Nanobody design against a bacterial NlpC/P60 family protein

The surface covered by the nanobody took in the target's N-terminal segment, a helix bearing two adjacent arginines, two nearby loops and part of a strand. All structures and outcomes here came from computer prediction, so real binding may differ.

Target sequence: MSEFGAYIGIPWQEGAAGPDAYDCMSFVAEVQRRHFGIVMPRITIPDYDDVRQLVRLINGHAENEHWQMVAAPRHGDIVFIRHPAHYGVWLDVDGGGVLHCSRWAGVVFNSDSSWHTSGFGRKQYLRHRSRA

Starting nanobody: QVQLVESGGGLAKPGGSLRLSCVATGTSIRLYTTGWYRQAPGKDRELVAEIYPLGNTYYADSVKGRFTISRDDAKNAVYLQMSDLKSEDTAVYYCNIFGGYSRRSITRGYNYWGQGTRVTVSS

A model of the two together, with the target as the first chain:
């Protein structure tokens, strides 16, 4: 059993930071800290429906001196999606896919092979420079 | 069956110390992320400290420098040494085991909680 399976089914809640609920960004921060030893800056989301602000906040923290965009995913990479604006973690489990906390389903794993049916758009991948 | 039993809570004065213990049965805590969480009345449960299988640790900012987590593999126990206690440390403290096994597929993992031990810090 994967160490990540314990997250499946934890609900989404606006502004939650664990352990009983997460939002999409706080979930990614938890996974990075716990499993990859990376402490991410806290990001406060004033309005989860303001897509431009969410993208700006994520971009301000995602691609920077600590994170770089990569063409192909590797275990522990951050997955950024613009449409709808969303964050997840790429895992090399079950043939590859995204572990994420969606506002409708809580924490789920979606395989890469079925990603096009998920309702989320094209994935962009970010790798921590300490892992490059 | 995994069971976690916390002990060591009680009443303390500001500036005082307490040592919490969590003894696990049914599994080896060395294999998992283990840690302490706390919940004050009317608040969400929050992380206090964690210790990872390799022995490295993490602390919430609110307790850094005051609290120390440790693990005794022979006794299958995790401890929280609390020093310089403050009234805001008043809470029920929970032991947690989190994680999975060695297999590389996404399945349901382990997320076990103890019953909690109460810590009250008051003048």
């Amino acid at each position: 059993m994967s160490e990540f399976g314990a997250y499946i089914g934890i609900p989404w809640q606006e502004g939650a930071a664990g352990p009983d609920a997460y939002d999409c960004m706080s979930f990614v921060a938890e996974v990075q800290r716990r499993h990859f030893g990376i402490v991410m800056p806290r990001i406060t989301i004033p309005d989860y429906d303001d897509v431009r602000q969410l993208v700006r906040l994520i971009n301000g923290h995602a691609e920077n001196e600590h994170w770089q965009m990569v063409a192909a995913p590797r275990h522990g990479d951050i997955v950024f999606i613009r449409h709808p604006a969303h964050y997840g973690v790429w895992l090399d489990v079950d043939g590859g896919g995204v572990l994420h906390c969606s506002r409708w389903a809580g924490v789920v794993f979606n395989s890469d092979s079925s990603w096009h049916t998920s309702g989320f758009g094209r994935k962009q991948y970010l790798r921590h420079r300490s892992r490059a | 069956q995994v069971q976690l039993v916390e002990s060591g809570g009680g009443l303390a004065k500001p500036g005082g110390s307490l040592r919490l213990s969590c003894v696990a049965t049914g599994t080896s805590i060395r294999l998992y992320t283990t840690g302490w969480y706390r919940q004050a009345p009317g608040k969400d449960r929050e992380l206090v400290a964690e210790i990872y299988p390799l022995g490295n640790t993490y602390y919430a900012d609110s307790v850094k420098g005051r609290f120390t987590i440790s693990r005794d593999d022979a006794k299958n126990a995790v401890y929280l040494q609390m020093s310089d206690l403050k009234s805001e440390d008043t809470a029920v403290y929970y032991c947690n085991i989190f994680g999975g096994y060695s297999r590389r597929s996404i399945t349901r993992g382990y997320n076990y909680w103890g019953q909690g031990t109460r810590v009250t810090v008051s003048s």

Numbering ran sequentially along each chain, without an antibody scheme. Initially, the nanobody's CDR2 faced the target's Arg33 and Arg34, its framework met Pro19, Asp20 and Arg34, and its CDR3 reached from the N-terminus to Val93, Asp94 and Phe109. Each round made swaps in the parent sequence, the best design up to that point.

Round 1 changed tyrosine 58 to aspartate in CDR2 and phenylalanine 98 to glutamate in CDR3. Benchmarked against the parent sequence, the variant ranked far lower for predicted binding and was dropped. Tyr58 had packed against the target's Arg33, and Phe98 against Ala6, Tyr7 and Arg34. The variant could not be placed reliably, perhaps because carboxylates replaced broad aromatic surfaces poorly, even near arginines.

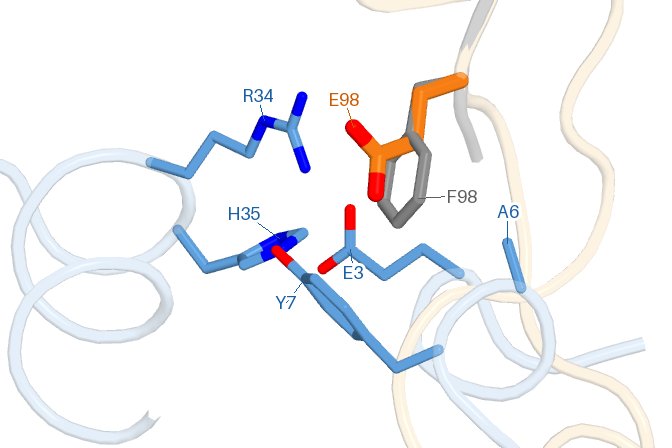
Phenylalanine 98 to glutamate, overlaid on the parent's pose near target Glu3, Ala6, Tyr7, Arg34 and His35, with the old side chain gray, the new one orange and target residues blue. Throughout, dashed lines are the polar contacts of just the one model drawn; some don't hold up in repeat predictions, and the text doesn't count them.

Round 2 changed arginine 103 to tyrosine and serine 105 to glycine, both in CDR3. Carrying these swaps, the modelled complex appeared far less stable, and they were discarded. Arg103 had only grazed the target's Met1 and Ser2, and Ser105 its Ser2 and Asp94. Such light contacts did not explain why the pose became uncertain.

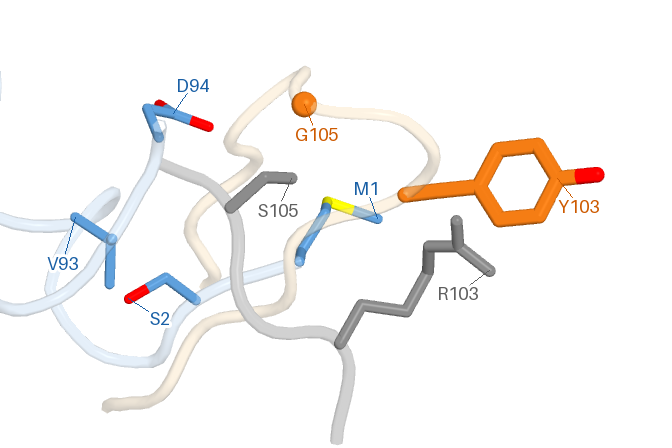
Arginine 103 to tyrosine and serine 105 to glycine, overlaid on the parent's pose near target Met1, Ser2, Val93 and Asp94.

Round 3 changed tyrosine 58 to serine and serine 105 to aspartate. Had these gone ahead, the parent sequence would have been by far the better predicted binder, so it stayed. No dependable pose emerged. Serine lacked the ring that had rested on the target's Arg33, and aspartate may have been repelled by the target's Asp94.

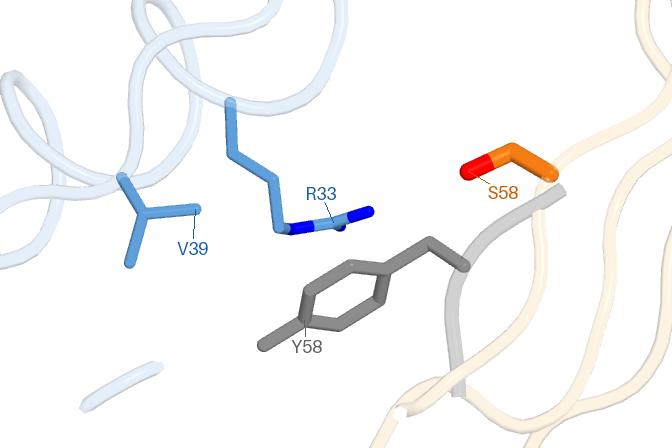
Tyrosine 58 to serine, with target Arg33 and Val39.

Round 4 changed tyrosine 101 to leucine and arginine 108 to lysine in CDR3. Against the parent sequence, the variant ranked higher for predicted binding and replaced it. Leu101 lost the tyrosine's packing on the target's Met1, while Lys108 brushed Gly5 as arginine had. The gains lay elsewhere: the nanobody's Arg104 formed a backbone-to-backbone hydrogen bond with the target's Asp94, and Ile106 packed against the target's Ile8. The loop may have settled better overall.

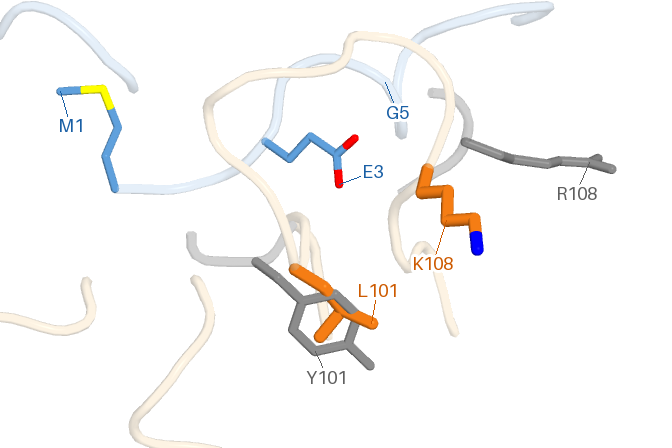
Tyrosine 101 to leucine and arginine 108 to lysine, with target Met1, Glu3 and Gly5.

Round 5 changed glutamate 50 to tryptophan in CDR2 and serine 102 to arginine in CDR3. With both, the predicted complex looked far less stable, and neither was kept. Glu50 had formed salt bridges with the target's Arg33 and Arg34, whereas Ser102 had no consistent contact. Putting a bulky, neutral ring in place of that negative charge was the likelier reason no convincing pose remained.

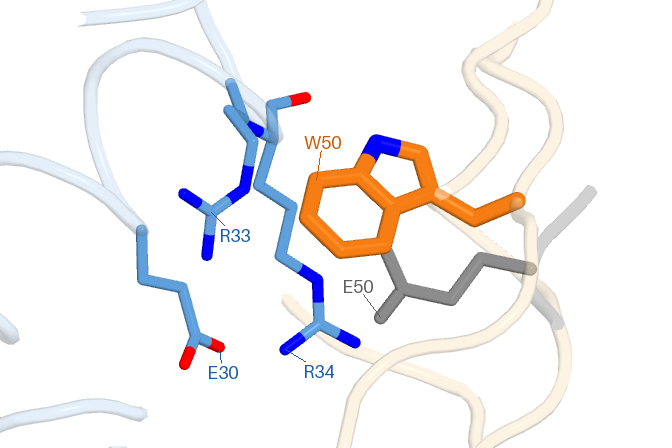
Glutamate 50 to tryptophan, with target Glu30, Arg33 and Arg34.

Round 6 changed tyrosine 58 to glycine and serine 105 to asparagine. The parent sequence remained much the better predicted binder and was retained. The variant's placement was unresolved. Glycine left no side chain to cover the target's Arg33, which plausibly mattered more than altering Ser105's slight contact with the target's Asp94.

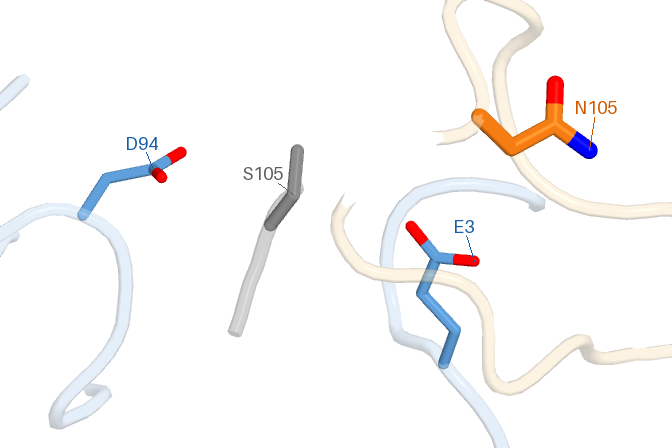
Serine 105 to asparagine, overlaid on the parent's pose near target Glu3 and Asp94.

Round 7 changed glycine 99 to leucine and asparagine 111 to methionine in CDR3. Compared with the parent sequence, the variant ranked far lower for predicted binding and was set aside. Gly99 had skimmed the target's Glu3 and Ala6, and Asn111 its Ala6 and Ile10. No trustworthy pose was found, possibly because the loop needed glycine's small size or flexibility.

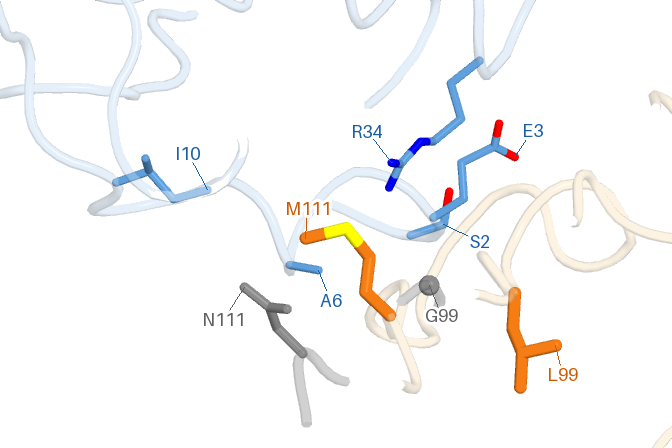
Glycine 99 to leucine and asparagine 111 to methionine, with target Ser2, Glu3, Ala6, Ile10 and Arg34.

Round 8 changed tyrosine 58 to asparagine and arginine 104 to glutamate. Carrying this pair, the computed complex appeared far less stable, leaving the parent sequence in place. The pose was again uncertain. Asparagine offered the target's Arg33 no aromatic face. Arg104 had bonded to the target's Asp94 through backbone atoms, which glutamate shares, but the reversed charge may have been unwelcome beside an aspartate.

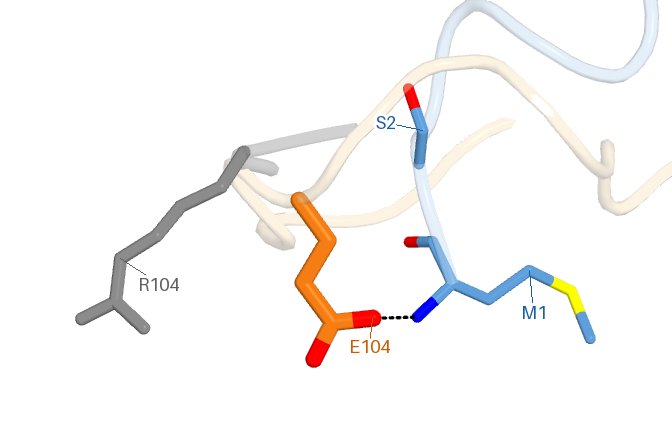
Arginine 104 to glutamate, with target Met1 and Ser2.

Round 9 changed threonine 33 to isoleucine in CDR1. With this swap, the parent sequence was outperformed in predicted binding, and the variant succeeded it. Threonine had only just reached the target's Arg34, but isoleucine packed against it. The larger, nonpolar side chain probably suited the arginine's hydrocarbon stem, enough to outweigh the lost packing of framework Arg45 on the target's Pro19.

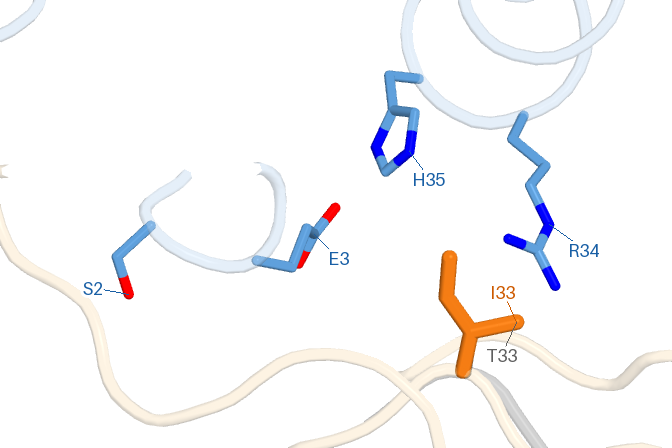
Threonine 33 to isoleucine, with target Ser2, Glu3, Arg34 and His35.

Round 10 changed tyrosine 52 to leucine in CDR2 and serine 105 to arginine. Measured against the parent sequence in the prediction, the variant ranked higher for binding, and both swaps were adopted. Tyr52 had hydrogen bonded to the target's Arg33 and packed on Arg34, which leucine only grazed. Arg105 lightly touched the target's Ser2, Val93 and Asp94, where positive charge may have helped. The nanobody's Glu50 gained packing on Arg34 and Gly100 a backbone bond with Ser2, while Phe98 lost its packing on Arg34 and Ile106 its packing on Gly5. These mixed changes singled out neither swap.

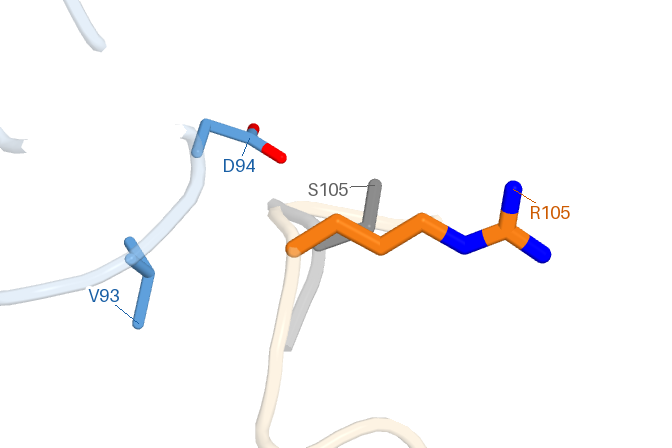
Serine 105 to arginine, with target Val93 and Asp94.

Round 11 changed tyrosine 58 to phenylalanine and glycine 99 to serine. The modelled complex appeared far less stable with them, and they were dropped. Phe58 still packed on the target's Arg33, but Ser99 brushed only Ala6, losing glycine's light contact with Ser2 and Glu3. The nanobody's Gly100 lost its backbone bond with the target's Ser2, while Gly109 gained one with Gly5. This suggested a shifted CDR3, although the missing tyrosine hydroxyl could also have mattered.

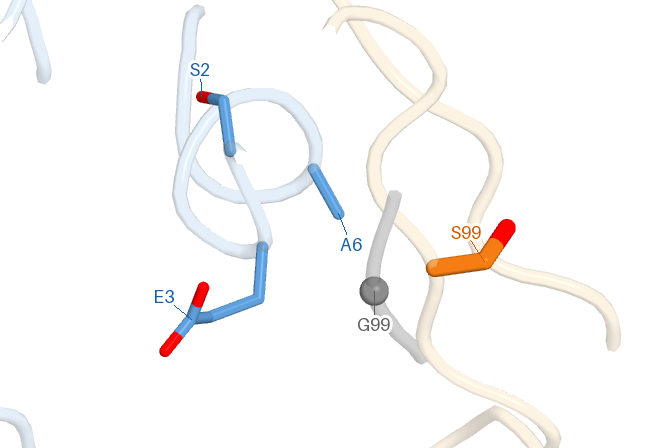
Glycine 99 to serine, with target Ser2, Glu3 and Ala6.

Round 12 changed leucine 52 to arginine and phenylalanine 98 to glycine. Had they been adopted, predicted binding would have fallen far below that of the parent sequence, which stood. The variant found no reliable pose. Arg52 put positive charge where leucine had grazed the target's Arg34, and Gly98 removed the ring covering the target's Ala6 and Tyr7. Either could have been responsible.

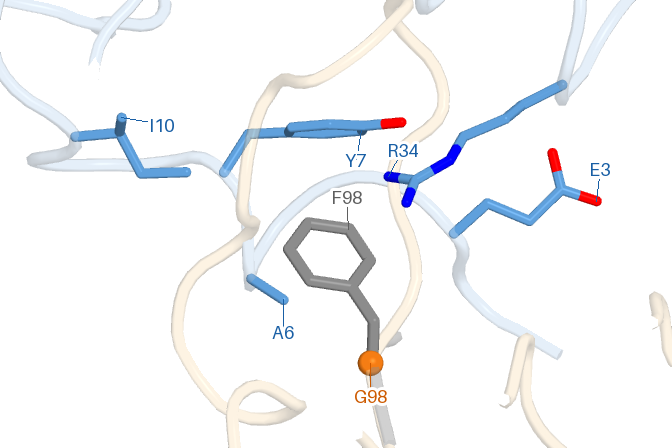
Phenylalanine 98 to glycine, overlaid on the parent's pose near target Glu3, Ala6, Tyr7, Ile10 and Arg34.

Round 13 changed leucine 31 to valine in CDR1 and threonine 107 to isoleucine in CDR3. Set beside the parent sequence, the variant ranked about equally for predicted binding and was not carried forward. Neither residue at 31 held a steady contact. Thr107 had brushed the target's Ser2, Gly5 and Ala6, whereas isoleucine packed on Met1 and Ser2. Packing against a potentially mobile chain end may have been worth little.

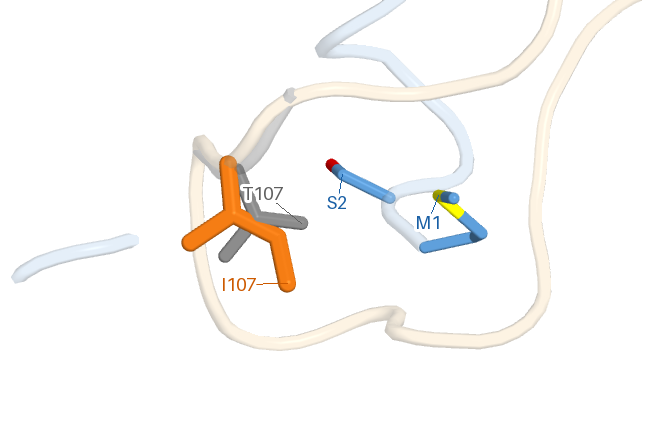
Threonine 107 to isoleucine, with target Met1 and Ser2.

Round 14 changed leucine 54 to glycine in CDR2 and leucine 101 to proline. Carrying both, the predicted complex appeared more stable, and the variant became the parent sequence. Position 54 had no lasting target contact before or after. Leu101 had grazed the target's Met1 and Ser2, whereas Pro101 made a backbone-to-backbone hydrogen bond with Glu3. The nanobody's Gly100 lost its bond with Ser2, and Phe98 gained packing on the target's Ile10. Proline may have stiffened the loop usefully, though its effect was not isolated.

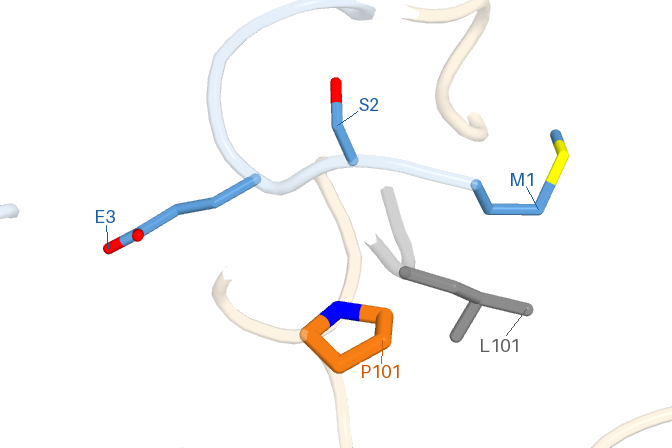
Leucine 101 to proline, with target Met1, Ser2 and Glu3.

Round 15 changed glycine 100 to phenylalanine and proline 101 to tyrosine. The parent sequence was by far the better predicted binder and was kept. Gly100 had skimmed the target's Ser2 and Glu3, but Phe100 brushed only Glu3, and Tyr101 lost proline's backbone bond to it. The nanobody's Leu52 also lost packing on the target's Arg34, and Ile106 its backbone bond to Asp94. Adjacent bulky rings may have distorted the loop.

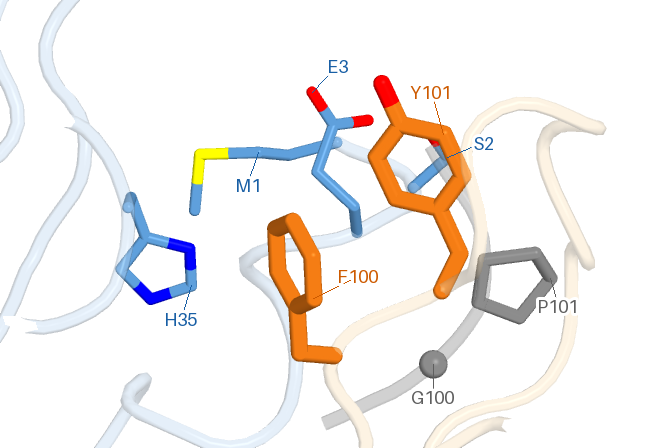
Glycine 100 to phenylalanine and proline 101 to tyrosine, with target Met1, Ser2, Glu3 and His35.

The best design overall came from round 14, carrying Ile33, Leu52, Gly54, Pro101, Arg105 and Lys108. It ranked far above the start for predicted binding, with a confidently modelled interface.

Final nanobody: QVQLVESGGGLAKPGGSLRLSCVATGTSIRLYITGWYRQAPGKDRELVAEILPGGNTYYADSVKGRFTISRDDAKNAVYLQMSDLKSEDTAVYYCNIFGGPSRRRITKGYNYWGQGTRVTVSS

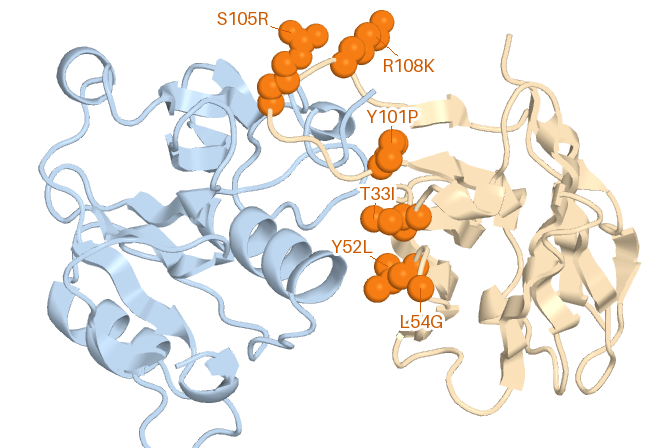
The whole final complex, with the target pale blue, the nanobody pale orange and side chains differing from the start as orange spheres.

The predictions favored meeting the target's Arg33 and Arg34 with both charge and packing: the nanobody's Glu50 for salt bridges, Tyr58 against Arg33, and aliphatic Ile33 and Leu52 against Arg34. In the framework, Tyr37 hydrogen bonded to Arg34 and joined Trp113 on the target's Pro19, while Arg45 paired with Asp20.

In CDR3, they favored aromatic Phe98 on the target's Ala6, Tyr7 and Ile10, and hydrophobic Ile106 on Val93 and Phe109. Hydrogen bonds held the rest: Pro101 and Ser102 to the target's Glu3, Thr107 to Ser2, and the backbone of Arg104 and Ile106 to Asp94. Although these swaps were only tried in pairs, the predictions argued against replacing the nanobody's Glu50, Tyr58 or Phe98, enlarging Gly99 or Gly100, and placing acidic side chains at 104 or 105, near the target's Asp94.